# Substitutions in a minibinder against a bS18-alanine N-acetyltransferase

## The starting design

The starting design was a 69-residue, three-helix minibinder directed at [ribosomal protein bS18]-alanine N-acetyltransferase from Endozoicomonadaceae.

Target sequence: MLSFRDMTEQDLPCVTQLETEASEHPWKARHFEDSLGKSGYICCIASLNEQHVGHGVLMTVADEAHLLIITISKSCQGKGYGKQLLQHLVMQARQNADTLFLEVRESNVSAFNLYLNEGLGEIGRRKNYYPANEHHASEDAIVMALDLSV

Starting binder: MNEFEELLRLLKEVQEKVGVELAREFIKKFRAPISGPDGELDFSKISNEEWFQVIEKTKAELREVLAAQ

Backbone model:
């Protein structure tokens, strides 16, 4: 259903606009630029009929993978595309890592449920992991992991 | 950017400039306080303050290694 390809610098305007529209805490263009082309980083674009549906950033170090970003455009949410993108990123992580980790905001119930349904387990919660700013109080993180060695 | 993302960035840089074995040693070290007998991870075994200190100490040590390169 979705197709996947490597993100390039040419994608950054679309990626940053989608981030701003779909994420309450968007990565900025600099964060994507710092990840592109570096060893162990996988930055991917998810498309449907050449339309940018979403994107993700995965980082591997030693035997660990870390899901840093998974974003689906607001108009495409609720259609199972987050699941397809996550499954793709897990498949990529499995090639080079034994465990996948991520952190998710306690308030992001839909993402937390997606991760549970796809086999990640909660391994803890960190109080005030996400710092406060002038508009939002600090927020707890749920730390989740998936054993990729099975 | 949070403090754990900075830790990951430093670990990656050590892996690239020094080697994967040193990165593994650092990972084993900072995960030890939350590791169970079977290798399972459990954050309930450490307070937020203790975990923050583990992360900050690990970042400092990684920076020292990188400065020596």
């Amino acid at each position: 259903m979705l197709s996947f390809r490597d993100m390039t610098e040419q994608d950054l305007p679309c990626v940053t606009q989608l981030e701003t529209e779909a994420s309450e805490h968007p990565w900025k263009a600099r964060h994507f630029e710092d990840s592109l082309g570096k060893s162990g980083y996988i930055c991917c674009i998810a498309s449907l009929n050449e339309q940018h549906v979403g994107h993700g950033v995965l980082m591997t170090v030693a035997d660990e993978a870390h899901l840093l970003i998974i974003t689906i455009s607001k108009s495409c949410q609720g259609k199972g595309y987050g699941k397809q993108l996550l499954q793709h990123l897990v498949m990529q992580a499995r090639q080079n890592a034994d465990t996948l980790f991520l952190e998710v905001r306690e308030s992001n119930v839909s993402a937390f449920n997606l991760y549970l349904n796809e086999g990640l387990g909660e391994i803890g919660r960190r109080k005030n992991y996400y710092p406060a700013n002038e508009h939002h109080a600090s927020e707890d993180a749920i730390v989740m992991a998936l054993d990729l060695s099975v | 950017m949070n403090e754990f993302e900075e830790l990951l960035r430093l670990l990656k840089e050590v892996q690239e400039k020094v080697g994967v074995e040193l990165a593994r040693e650092f990972i084993k070290k900072f995960r030890a306080p939350i590791s169970g007998p079977d290798g399972e991870l459990d954050f309930s075994k450490i307070s937020n303050e203790e975990w923050f200190q583990v992360i900050e100490k690990t970042k400092a040590e990684l920076r020292e290694v990188l400065a020596a390169q």

All structures and effects on binding described here were computed, not measured.

The binder lay mainly across strands and loops of the target. Helix 1 set L8 against target M59 and H66, while K12, Q15 and E16 supplied hydrogen bonds. From helix 2, R24 and R31 formed salt bridges with target D63 and E64, respectively. Loop residues L41 and F43 together covered target F101, I123 and V143, and N48 in helix 3 hydrogen-bonded to target R126.

Each step modified the best design so far, called the template, and was judged against it.

## Step 1: W51Y

W51Y was predicted to leave binding about the same. In helix 3, tryptophan had only grazed target R126, whereas tyrosine rested against it. The closer contact brought no clear gain, so the template was unchanged.

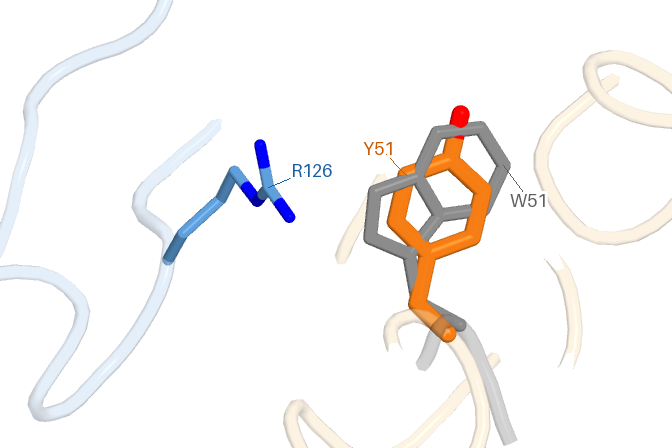
W51Y beside target R126, with the old side chain in gray, the new one in orange and the target in blue. Only one of the repeated predictions is pictured each time, with dashes for its possible hydrogen bonds; a bond that most other predictions lack is treated as absent in the text.

## Step 2: K12R

K12R was computed to be favorable and entered the template. Arginine kept this helix 1 position's hydrogen bonds to the backbone of target S39 and T60, added another to S39, and lay against target Y41 and M59. Its broad guanidinium group offers more hydrogen-bond donors than lysine's amine, which probably suited this cluster of acceptors.

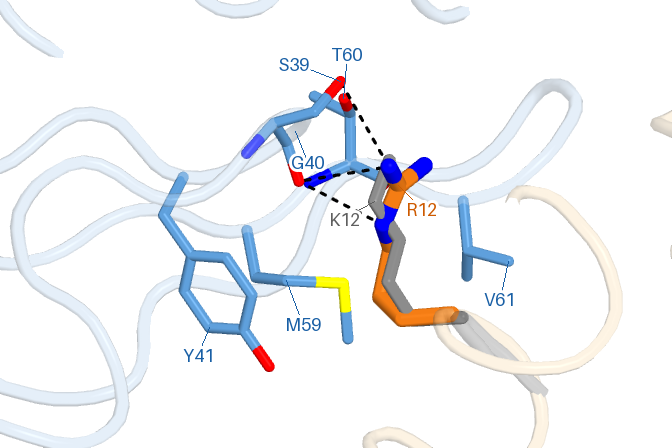
K12R among target S39, G40, Y41, M59, T60 and V61.

## Step 3: F4Y/F43P/W51Y

The calculation favored F4Y/F43P/W51Y, and all three substitutions were carried forward. In helix 1, Y4 retained contact with target E103 and Y129 but not H66. In the loop, proline, which has no backbone NH, gave up a hydrogen bond to target I123 while still resting on I123 and G124. Y51 stayed against target R126, and binder R9 gained contacts with target D34 and Y41. No single substitution could be credited, although W51Y alone had been neutral.

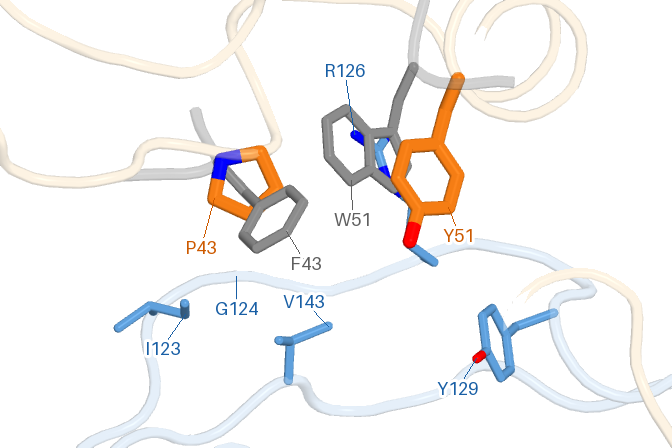
F43P and W51Y with target I123, G124, R126, Y129 and V143.

## Step 4: E16M

E16M was predicted to impair binding and was discarded. Methionine still reached target S39 from helix 1 but lost glutamate's hydrogen bond to it, suggesting that the serine was better served by a polar partner. Binder R9 also lost its hydrogen bonds to target D34 and S35.

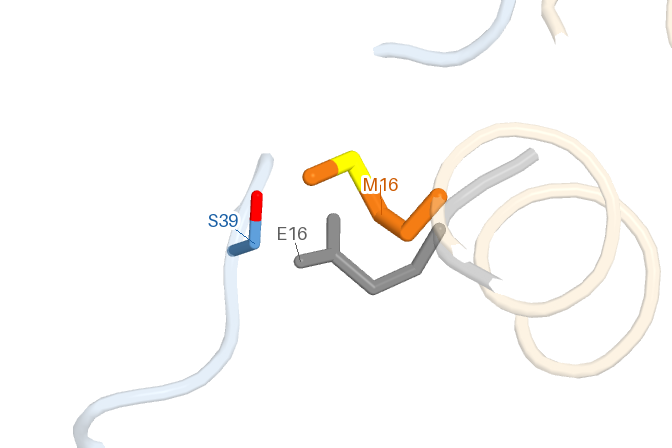
E16M next to target S39.

## Step 5: L41F

L41F was disfavored by the calculation, so leucine stayed. It had bridged target F101 and I123 from the binder's loop, whereas phenylalanine met I123 and V143 and left F101. The larger, flat ring may have fitted this hydrophobic patch less well.

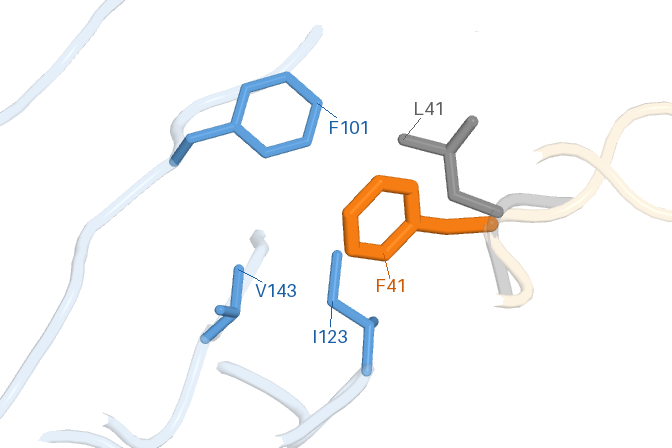
L41F with target F101, I123 and V143.

## Step 6: R9T/L41K/I46F

R9T/L41K/I46F was computed to be unfavorable and was not retained. The short threonine in helix 1 lost arginine's contacts with target D34, S35 and Y41, and lysine abandoned target F101 and I123. Loop residue F46 kept the backbone hydrogen bond to target R126. Putting a charge at a hydrophobic patch was a plausible cost, but it was not tested alone.

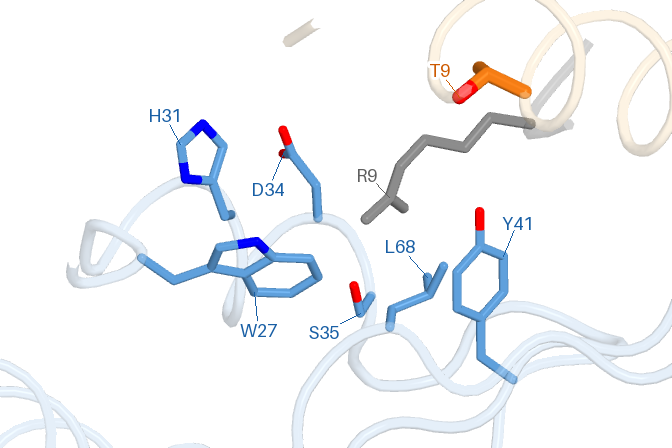
R9T with nearby target residues, including D34, S35 and Y41.

## Step 7: L8A

L8A was predicted to be severely damaging, and the template kept leucine. Alanine still touched target H66 but no longer reached M59, probably leaving a gap beneath helix 1. New contacts from binder E3 to target Y129 and from binder L11 to target V61 did not compensate.

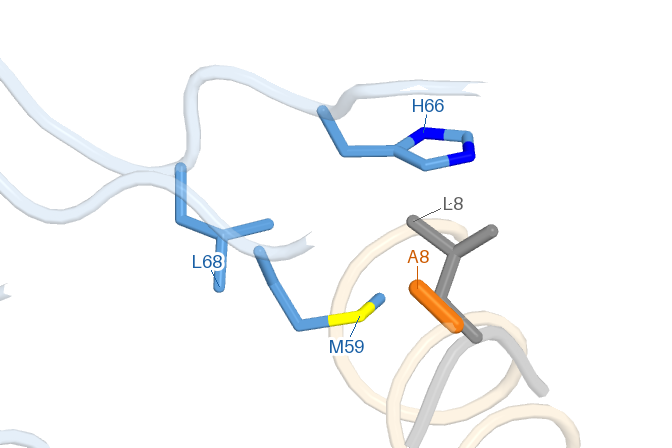
L8A facing target M59, H66 and L68.

## Step 8: L41A

The calculation disfavored L41A, which was dropped. Alanine lost target F101 and only brushed I123, and binder P43 also lost its hold on I123. With both phenylalanine and alanine faring worse, this loop position appeared to need a hydrophobic side chain of about leucine's size and shape.

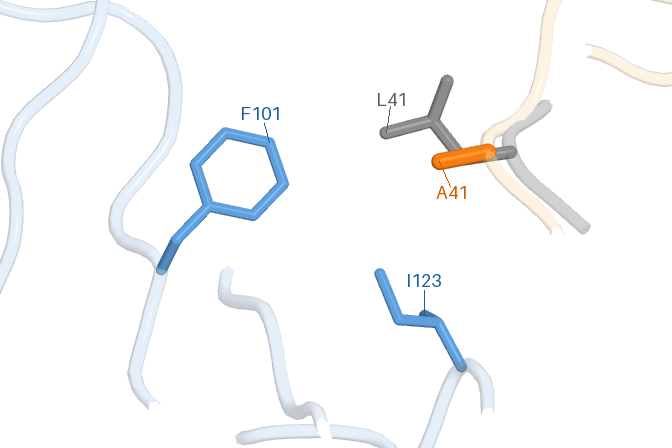
L41A beside target F101 and I123.

## Step 9: Q15R/I27L/R31H

Q15R/I27L/R31H was computed to be strongly unfavorable and was rejected. In the template, Q15 and I27 touched target V61, Q15 hydrogen-bonded to the backbone of target A62, and R31 paired with target E64. The variant could not be placed reliably, so its contacts offered no explanation. A shorter, mostly neutral histidine would struggle to keep the salt bridge, but that cause remained conjecture.

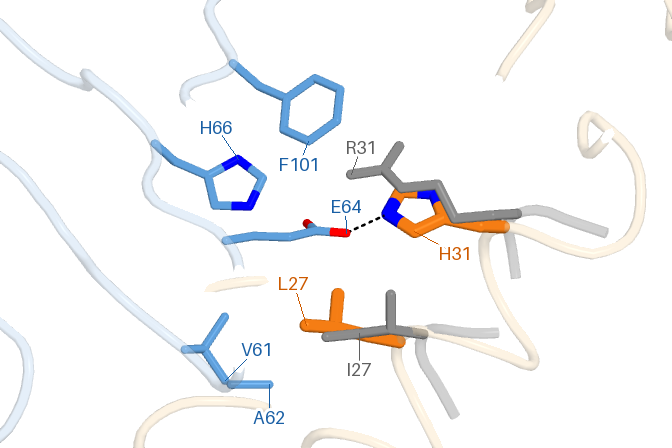
I27L and R31H with target V61, A62, E64, H66 and F101.

## Step 10: L8Y/R12W/S47N

L8Y/R12W/S47N was predicted to impair binding greatly, and the template stood. Y8 added hydrogen bonds to target H66 and E103, but W12 kept only one of arginine's, to the backbone of target S39. Loop residue N47 made no lasting contact, and binder R9 lost target D34, S35 and Y41. Two bulky rings may have disturbed the seating of helix 1, although their effects were not separated.

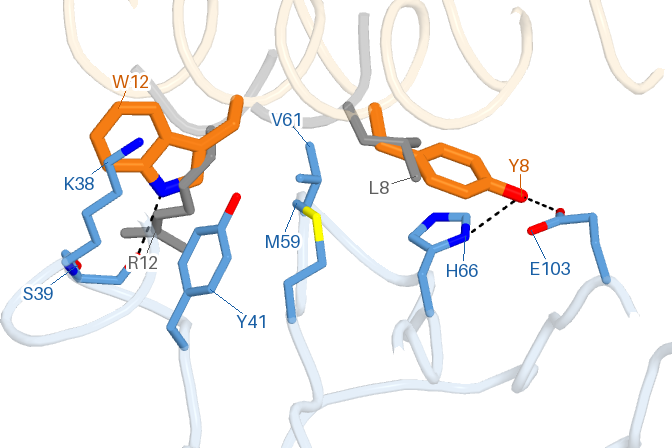
R12W and L8Y among target K38, S39, Y41, M59, V61, H66 and E103.

## Step 11: Y4F/L11W/Y51R

The calculation strongly disfavored Y4F/L11W/Y51R, which was set aside. Beforehand, Y4 had rested on target E103 and Y129, L11 had skimmed target V61, and Y51 had lain against target R126. The variant's placement was too uncertain to interpret. Crowding by tryptophan and repulsion between binder R51 and target R126 were both possibilities.

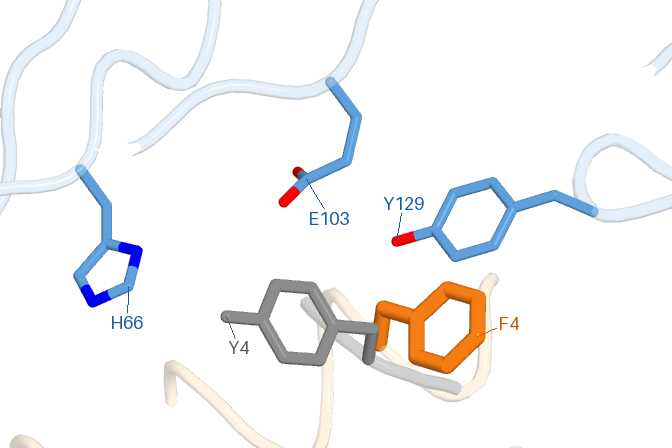
Y4F near target H66, E103 and Y129, with the variant laid onto the template's pose.

## Step 12: F52Q

F52Q was predicted to be advantageous and became part of the template. Glutamine largely gave up the contact that phenylalanine had made from helix 3 to target Y129, so local contacts did not explain the gain. Farther away, binder R12 added a hydrogen bond to target T60 and binder M1 met target D34, while binder N2 and Y4 left target Y129. The binder may have settled differently as a whole.

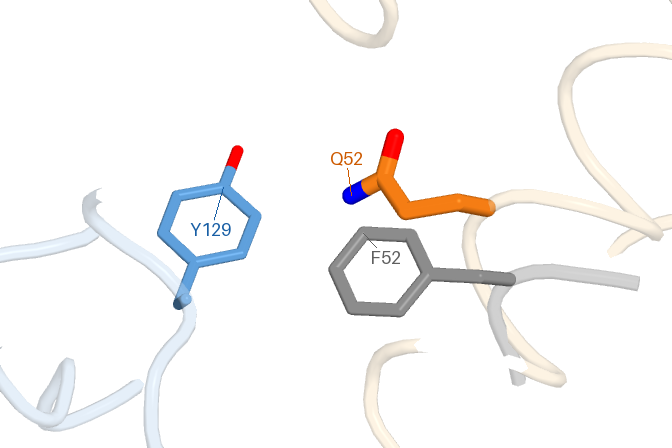
F52Q beside target Y129.

## Step 13: E5Y/I27K/Q52H

E5Y/I27K/Q52H was computed to be highly unfavorable and went no further. Y5 leaned on target L68, and H52 found no steady partner. In helix 2, K27 traded isoleucine's nonpolar contact with target V61 for contacts with target A62 and E64, including a hydrogen bond to the A62 backbone. Partly burying a charge may have been costly, but the loss could not be assigned to one substitution.

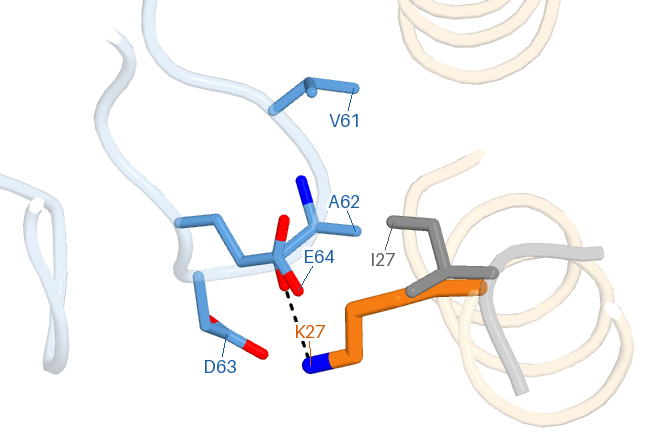
I27K with target V61, A62, D63 and E64.

## Step 14: Y51K

Y51K was predicted to be very damaging, so tyrosine remained. Its ring had lain against target R126 and Y129, whereas lysine made only glancing contact with target R125. An aromatic face can pair well with arginine, while another positive charge was probably unwelcome along this basic stretch.

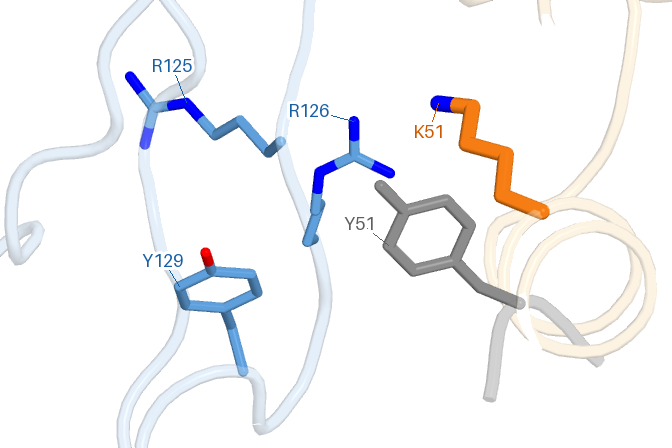
Y51K near target R125, R126 and Y129.

## Step 15: Y51F

Y51F was predicted to be tolerated, with too little difference to replace the template. Phenylalanine preserved the contacts with target R126 and Y129, suggesting that the ring mattered more than the hydroxyl.

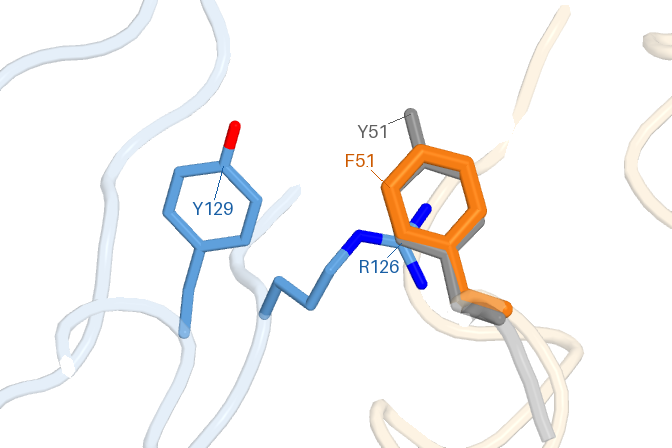
Y51F with target R126 and Y129.

## Step 16: R9M

R9M was computed to be about neutral and was not adopted. In this template, arginine only brushed target Y41 and M59, so there was probably little to lose. Methionine settled against target D34 and K38, and binder E13 formed a salt bridge with K38, without net benefit.

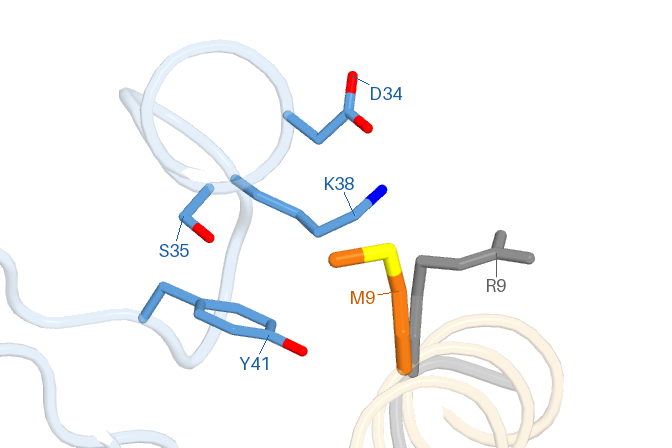
R9M among target D34, S35, K38 and Y41.

## Step 17: Y51W

The calculation neither favored nor disfavored Y51W, and the template kept tyrosine. Tryptophan held on to target R126 but not Y129. As in step 1, the choice of aromatic ring seemed to matter little.

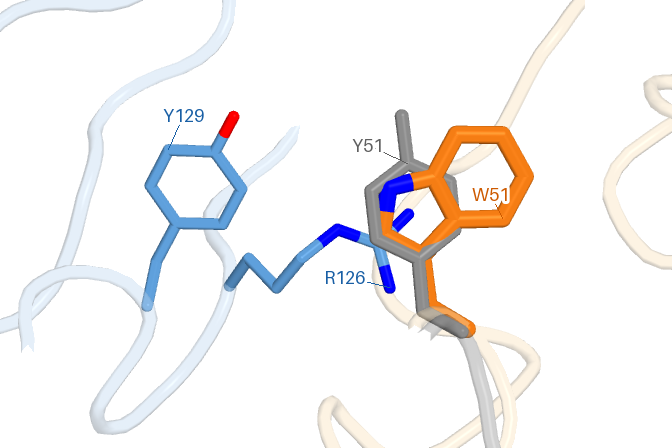
Y51W beside target R126 and Y129.

## Step 18: N48Q

N48Q was predicted to impair binding sharply and was discarded. Asparagine in helix 3 had nestled against target R126 and Y129 and hydrogen-bonded to the backbone of target N128. Glutamine lost these interactions and touched target K127 instead. Its extra methylene probably carried the amide out of bonding position.

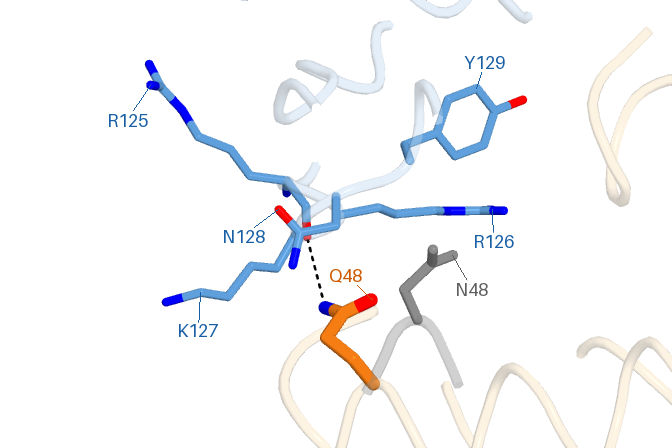
N48Q along target R125, R126, K127, N128 and Y129.

## The final design

The best design was the template from step 12, carrying F4Y/K12R/F43P/W51Y/F52Q. It was predicted to bind far better than the starting design, and its interface was modelled with confidence.

Final binder: MNEYEELLRLLREVQEKVGVELAREFIKKFRAPISGPDGELDPSKISNEEYQQVIEKTKAELREVLAAQ

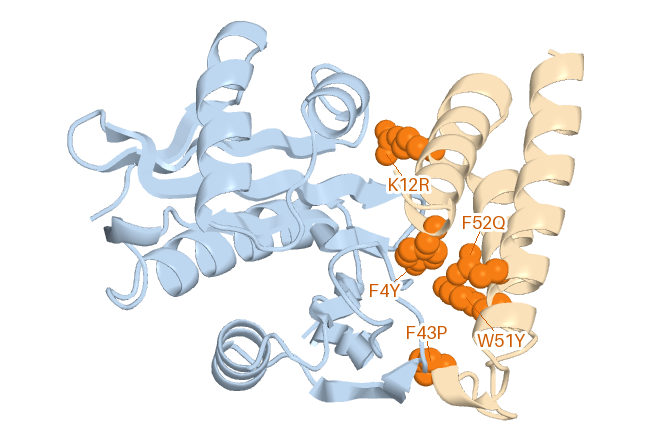
The final complex, with the target in pale blue, the binder in pale orange and the side chains that differ from the start as orange spheres.

## What this target wants from a binder

Along helix 1, the predictions favored leucine at position 8 over target M59 and H66, arginine at 12 bonding to target S39 and T60, and a hydrogen-bonding glutamate at 16. At the other end of the site, they favored leucine at binder position 41 against target F101, the short amide of asparagine at 48, and an aromatic ring at 51 beside target R126. Glutamine was preferred to phenylalanine at 52, for unclear reasons.

Binder Y4 and P43, and the salt bridges from R24 and R31 to target D63 and E64, also belonged to the modelled interface, although their separate contributions were not tested.

The predictions argued against trimming binder position 8 or 41 to alanine, enlarging 41 to phenylalanine, making 16 nonpolar, lengthening 48, or placing a positive charge at 51.